# Side-chain changes in a minibinder against a Sediminispirochaeta WGR domain-containing protein

The target is a WGR domain-containing protein from Sediminispirochaeta, possibly a single domain of it: MIVVLYKADRSGRTRYYTLHDRQGNLFSPYSLSILWGNAPGAGREREYVFSTGKEKERMIRTRIRKRLRSGYHHLYSFSRKPEERRFLRQEVINL

The starting design is a 73-residue minibinder: DEEEEFEELEEKVSDLSPEAKALLFTFAFMPRQGKDDDFLIEMARDFLEQNGLEVEIEDPEEGLEALIRFFRQ

Here is the predicted structure of the unmutated complex.
């Protein structure tokens, strides 16, 4: 899965905030990477690991809602899994 | 290594919209190991199809170039 959020400032700089799980983790099937930065500046990344899928979903929901409330906009999301697509759709529509 | 690739991408896309930059930088920094190449190809194809373009993409670099081309139109 991937979710891309962005926010433009008045100077034309772009802040991006991306959640994805494509890095993977050797010790758990439940991981989440958060990638953020300011174009044109270099980005940063942090990985989180969970014991359960519910914990992973809770962090995804919390981080999306926090960013949307702070003025970020949803640009794009994608997942191969129908249940993840439904979950993500709910989170970006239900501000 | 990543700083050099990042600077090259910045020069290519510095005049594009915030939406374009957010997607292109995200795409450029996603993992590129084997099975994740297929995910990036599908992601790029899905995005372009949602915007009315059907494009043949064989690898993630073709995906990135197609996305850049789309945003320059």
């Amino acid at each position: 899965m991937i979710v891309v959020l962005y926010k433009a400032d008045r100077s034309g700089r772009t802040r991006y905030y991306t959640l994805h799980d494509r890095q993977g983790n050797l010790f758990s099937p439940y991981s989440l990477s958060i990638l953020w930065g300011n174009a044109p500046g270099a980005g940063r990344e942090r990985e989180y690991v969970f014991s359960t899928g519910k914990e992973k979903e809770r962090m995804i929901r919390t981080r999306i809602r926090k960013r949307l409330r702070s003025g970020y906009h949803h640009l794009y999301s994608f997942s191969r899994k129908p249940e993840e697509r439904r979950f993500l759709r709910q989170e970006v529509i239900n501000l | 290594d990543e700083e050099e690739e990042f600077e090259e991408l910045e020069e290519k896309v510095s005049d594009l919209s915030p939406e374009a930059k957010a997607l292109l930088f995200t795409f450029a920094f996603m993992p590129r190991q084997g099975k994740d190449d297929d995910f990036l190809i599908e992601m790029a194809r899905d995005f372009l199809e949602q915007n009315g373009l059907e494009v043949e993409i064989e690898d993630p670099e073709e995906g990135l170039e197609a996305l850049i081309r789309f945003f320059r139109q």

The site consists of target strands and their adjoining loops. Helix 2 of the binder lies across strand residues including Tyr6, Thr14, Tyr16, Thr18 and His20. Helix 3 covers the target's Ile2, Tyr76 and Phe78 and reaches Arg80, while helix 1 meets the loop carrying Pro40 and Ala42.

All structures here are predicted, and the binding outcomes are computed from them rather than measured. Each variant is compared with the template, the best design up to that point.

## D46N

The D46N variant shows a loss of predicted affinity. In helix 3, Asn46 hydrogen-bonds to the target's Tyr76 and packs against Phe78, just as Asp46 does. The contacts do not explain the loss, although the negative charge may matter. Asp46 stays.

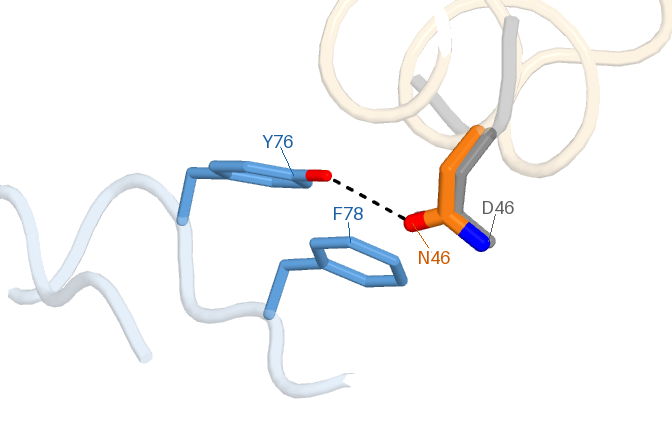
D46N beside Tyr76 and Phe78, with the old side chain in gray, the new one in orange and target residues in blue. Here and below, any dashes link polar atoms that lie close in one sampled model; only those that persist from model to model count as bonds in the text.

## F29S

Compared with the template, F29S ranks higher for predicted binding. The small serine in helix 2 still touches the target's Leu35, as the phenylalanine did, and the binder's Glu42 and Met43 gain packing against Arg80 and Phe78, respectively. Removing the ring may let the binder settle more closely. This variant becomes the template.

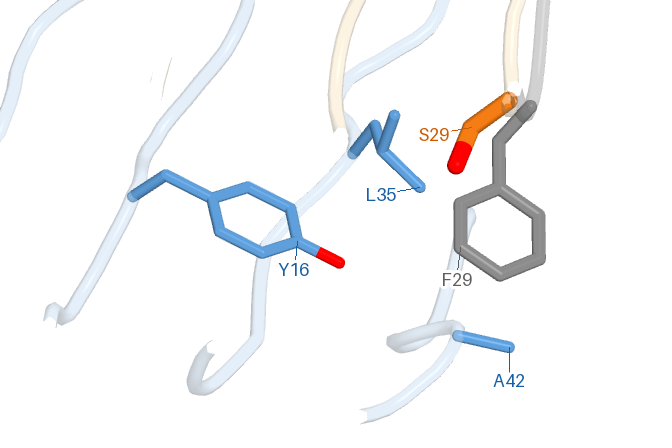
F29S with target residues Tyr16, Leu35 and Ala42.

## E42R

With E42R, predicted affinity drops sharply. Glu42, in helix 3, packs against the target's Phe78 and Arg80 and forms a salt bridge with the latter. The variant cannot be placed reliably on the target, plausibly because two positive charges would now face each other. The change is discarded.

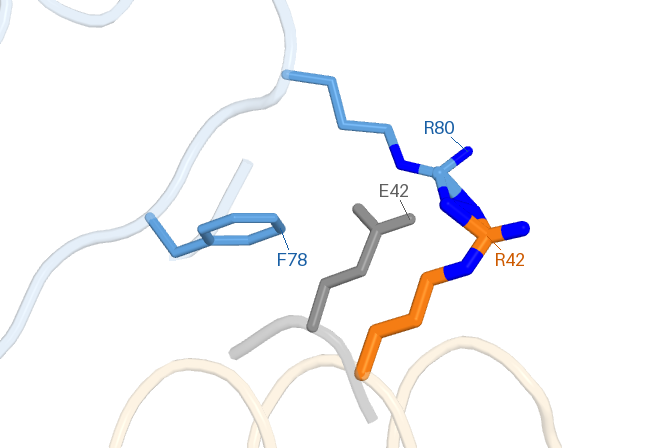
E42R with target residues Phe78 and Arg80.

## F6W

One would expect F6W to bind about as tightly as the template. Phe6, in helix 1, rests on the target's Ala42, and tryptophan extends this contact to Gly41, while the binder's Met43 leaves Phe78. A larger ring seems to offer little against this loop, and the template is unchanged.

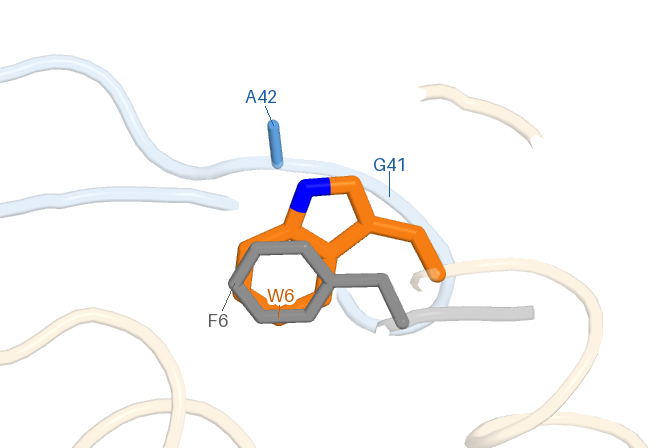
F6W with target residues Gly41 and Ala42.

## A22P

Making A22P would probably compromise binding, according to the prediction. Ala22, in helix 2, sits against the target's Tyr6. Proline also reaches Thr14 and Tyr16, but the binder's Pro18 loses its hold on Tyr6, Ala8 and Thr14. The ring may crowd a close approach and distort the helix, so alanine is retained.

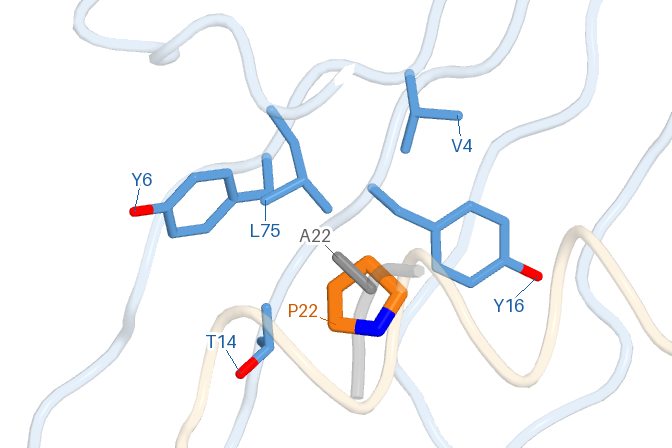
A22P with target residues Val4, Tyr6, Thr14, Tyr16 and Leu75.

## E19G

The E19G variant loses predicted affinity. In the template, Glu19 of helix 2 hydrogen-bonds to the target's Tyr6 and packs against Tyr6 and Leu75. Glycine only grazes them, and the missing side-chain interactions are a likely cause. Glu19 stays.

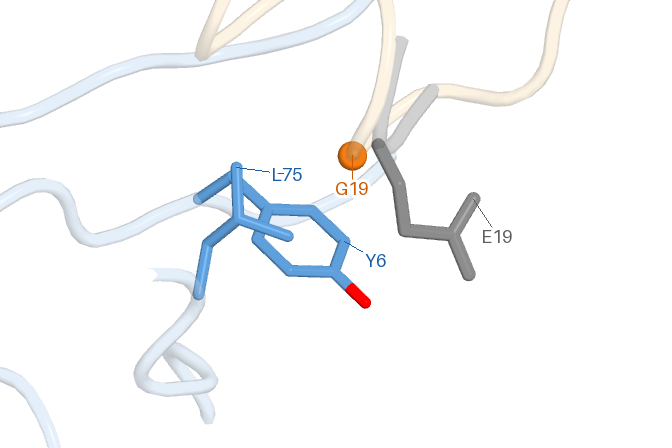
E19G with target residues Tyr6 and Leu75.

## L23Q

Against the template, L23Q ranks far lower for predicted binding. Leu23, in helix 2, packs against the target's Leu75 and Tyr76. Glutamine keeps only Tyr76, and the binder's Pro18 parts from Tyr6. A polar amide is probably a poor match for this hydrophobic patch, and the change is dropped.

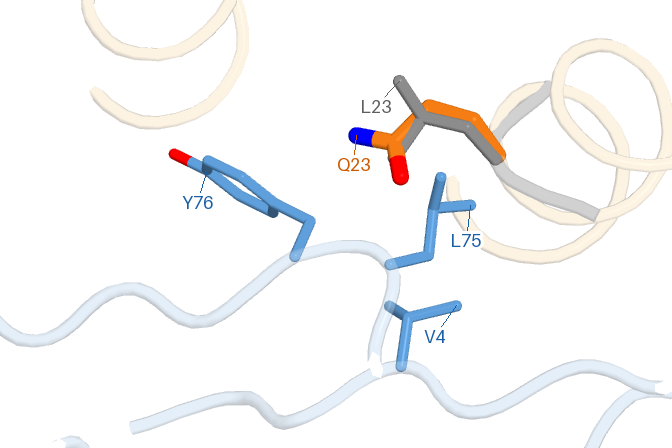
L23Q with target residues Val4, Leu75 and Tyr76.

## Q33Y

For Q33Y, predicted affinity is essentially flat. Gln33, in helix 2, merely brushes the target's Gln23, whereas tyrosine packs against Leu35 and Glu45 and hydrogen-bonds to the backbone of Gly43. The binder's Pro31 and Met43 lose His20 and Phe78, respectively, which may offset the gain. The template stands.

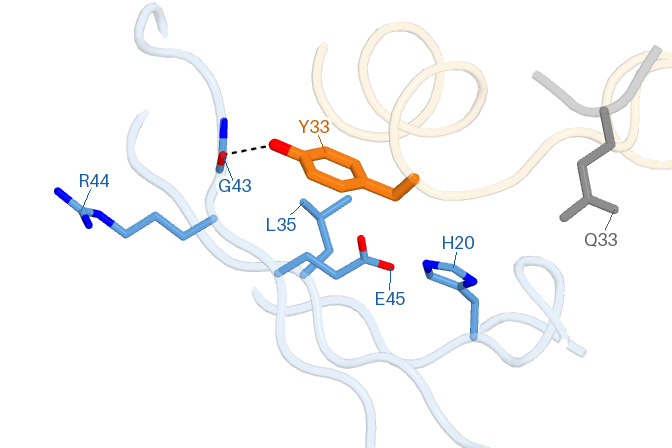
Q33Y, with the old binder laid onto the new pose, among target residues His20, Leu35, Gly43, Arg44 and Glu45.

## A22H

A22H is expected to bind more weakly than the template. Histidine exchanges alanine's contact with the target's Tyr6 for one with Tyr16, and the binder's Phe6, Glu10 and Pro18 lose Ala42, Pro40 and Tyr6, respectively. Together with the proline result, this suggests little room at position 22. Alanine is kept.

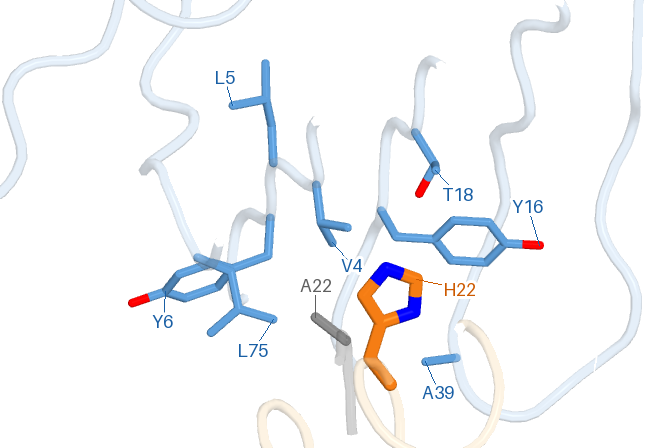
A22H with nearby target residues, including Tyr6, Tyr16 and Thr18.

## F47A

If F47A were made, modelled binding would be impaired. Alanine in helix 3 still touches the target's Tyr76, but offers far less surface than phenylalanine. The interface rearranges: the binder's Phe25 and Phe27 gain contacts, while Phe6, Thr26 and Phe39 lose some. The ring probably helps seat Tyr76, and it is retained.

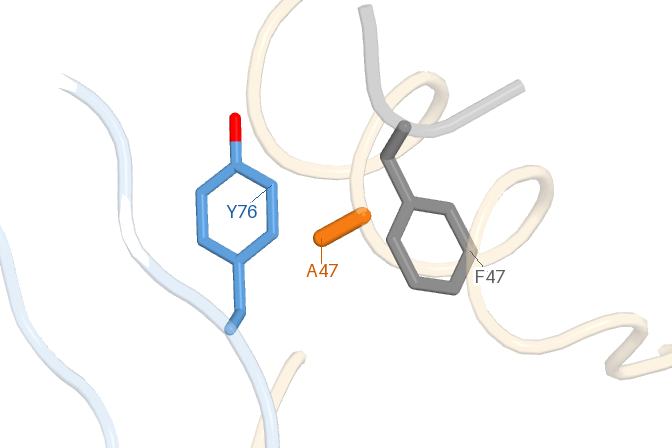
F47A with target residue Tyr76.

## F6H

The F6H variant gains predicted affinity. Phenylalanine's packing against the target's Ala42 gives way to a hydrogen bond from histidine to the backbone of Gly41. Since tryptophan brought no benefit, this loop appears to favor a well-placed polar group over added bulk. His6 joins Ser29 in the template.

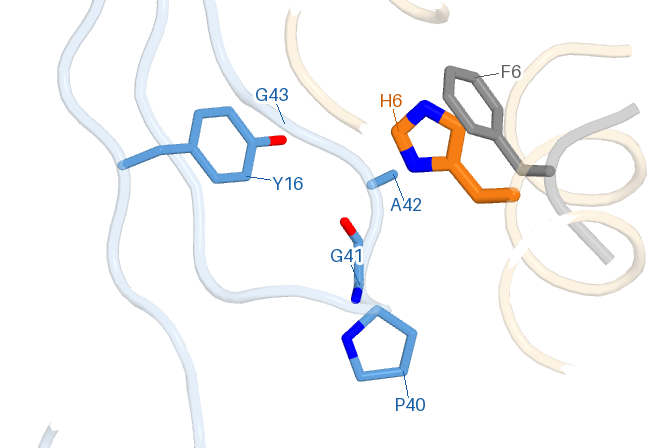
F6H with target residues Tyr16, Pro40, Gly41, Ala42 and Gly43.

## M43L

Set beside the template, M43L ranks much lower for predicted binding. Met43, in helix 3, packs against the target's Ile2, Tyr76 and Phe78, and its backbone hydrogen-bonds to Tyr76. Leucine loses Phe78 and the hydrogen bond, while the binder's Leu23 loses Tyr76 and Phe39 loses Met1 and Arg80. A branched side chain may fit poorly here, and methionine stays.

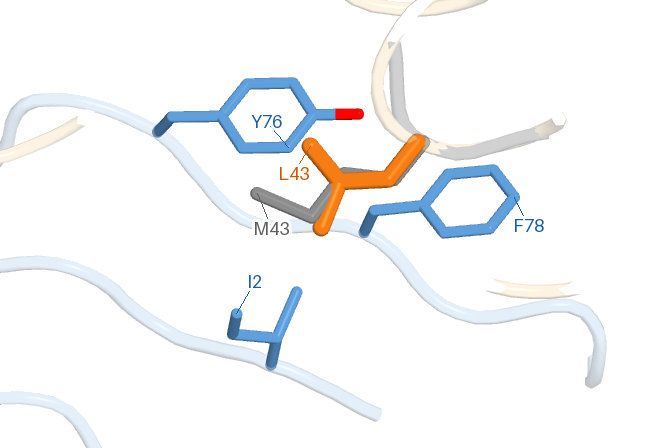
M43L with target residues Ile2, Tyr76 and Phe78.

## M30L

With M30L, predicted affinity goes down. Met30, in helix 2, spans the target's Ile2, His20 and Arg22. The shorter leucine misses Arg22, and although the binder's Leu23 picks up Leu75, methionine's reach seems more useful. The change is not kept.

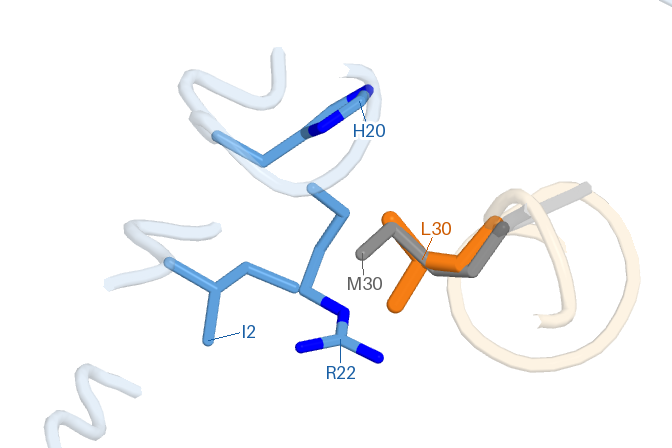
M30L with target residues Ile2, His20 and Arg22.

## D46P

One would expect D46P to bind more weakly than the template. Proline keeps the target's Phe78 but loses aspartate's hydrogen bond to Tyr76. The binder's Ser29, Glu42 and Phe47 gain polar contacts, while Pro18, Met30 and Pro31 lose some packing. Proline may strain helix 3, and like asparagine it removes the charge. Asp46 remains.

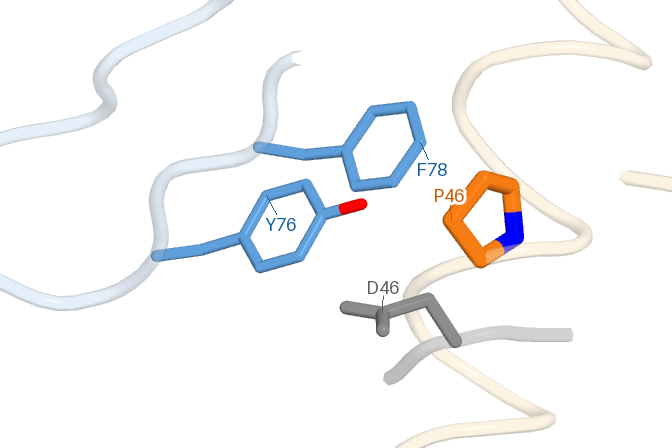
D46P with target residues Tyr76 and Phe78.

## P18I

Introducing P18I is predicted to improve binding. Early in helix 2, isoleucine touches the same target residues as proline: Tyr6, Ala8 and Thr14. The contacts alone do not account for the gain, though a larger hydrophobic side chain may cover the patch more fully. Ile18 enters the template.

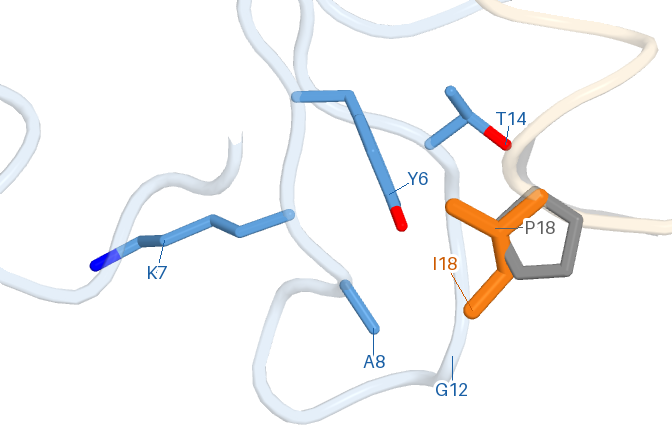
P18I with target residues Tyr6, Lys7, Ala8, Gly12 and Thr14.

## E19I

The E19I variant loses predicted affinity. Isoleucine preserves packing against the target's Tyr6 and Leu75 but cannot replace glutamate's hydrogen bond to Tyr6. Glycine also lacks that bond, which points to the polar interaction as important. Glutamate is kept.

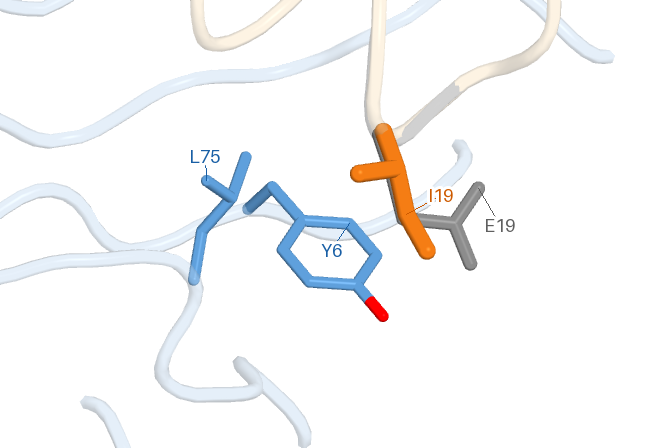
E19I with target residues Tyr6 and Leu75.

## K21V

Relative to the template, K21V ranks lower for predicted binding. Both lysine and valine at this helix 2 position touch the target's Thr14, and the binder's Met43 slips off Phe78. The contacts give no clear cause, although valine is generally less suited to helices. Lys21 stays.

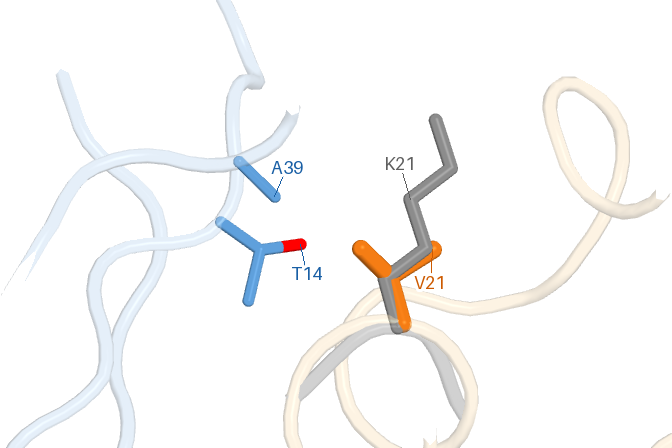
K21V with target residues Thr14 and Ala39.

## P31M

For P31M, predicted affinity goes up. Pro31, in helix 2, packs against the target's His20 and Arg22, whereas methionine makes no consistent contact with the target. The binder's Lys35 gains a hydrogen bond to Gln23, while Leu23, Thr26 and Met43 lose Tyr76, Val4 and Phe78, respectively. The benefit is probably indirect, perhaps because removing proline lets the following loop reposition. This variant becomes the template.

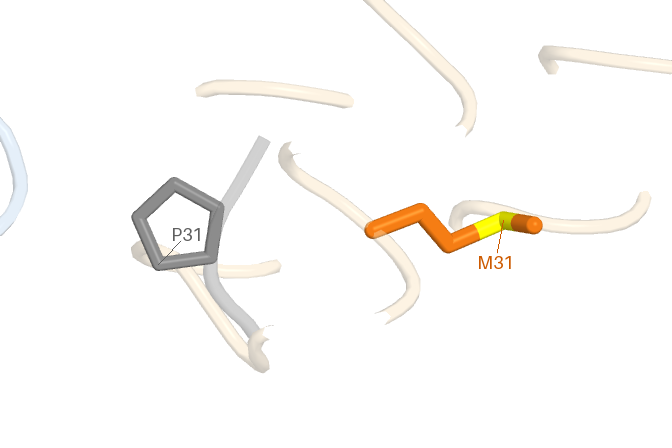
P31M, with the old binder laid onto the new pose and no target residue close enough to be drawn.

## M43F

M43F is expected to bind far more weakly than the template. Phenylalanine still packs against the target's Ile2 and Tyr76, but the backbone hydrogen bond to Tyr76 disappears. The binder's Leu23, Ser29 and Met30 gain contacts, while the Met30–Arg22, Lys35–Gln23 and Phe39–Met1 pairings with the target are lost. Leucine also broke that hydrogen bond and the Met1 contact, suggesting that methionine's slender, flexible chain lets helix 3 seat properly. The change is discarded.

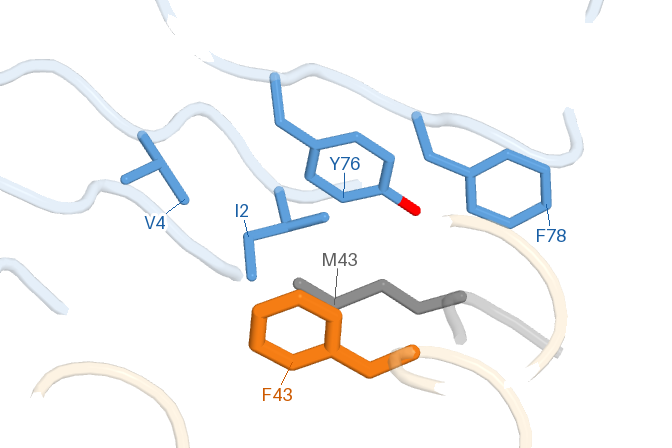
M43F with target residues Ile2, Val4, Tyr76 and Phe78.

## The final design

The best design combines F6H + P18I + F29S + P31M: DEEEEHEELEEKVSDLSIEAKALLFTFASMMRQGKDDDFLIEMARDFLEQNGLEVEIEDPEEGLEALIRFFRQ

It ranks far above the starting design for predicted binding, and its interface is modelled with confidence.

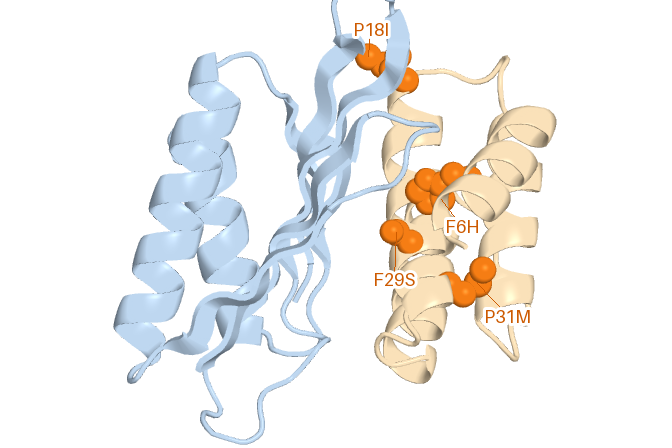
The final complex, with the target in pale blue, the binder in pale orange and side chains that differ from the start as orange spheres.

## What the predictions favor

The target's Ile2, Leu75, Tyr76 and Phe78 form a patch that favors closely fitted hydrophobic side chains. The predictions prefer methionine at binder position 43, leucine at 23 and phenylalanine at 47, with Phe39 also packing alongside. Methionine at 30 extends the coverage to the target's His20 and Arg22.

Around the target's Tyr6, they favor isoleucine at binder position 18, a small alanine at 22 and a hydrogen-bonding glutamate at 19, with lysine retained at 21. Serine is preferred to phenylalanine at 29, and methionine to proline at 31.

Polar partners complete the interface. The binder's Glu42 pairs with the target's Arg80, Asp46 with Tyr76, and His6 with the backbone of Pro40 and Gly41. Asp36, left unvaried, forms salt bridges with Arg22 and Arg80.

The predictions weigh most heavily against a positive charge at binder position 42, a polar amide at 23, and a branched or aromatic replacement at 43. They also disfavor bulk at 22 and loss of the acids at 19 and 46. Additional contacts, such as those made by Trp6 or Tyr33, do not in themselves improve predicted binding.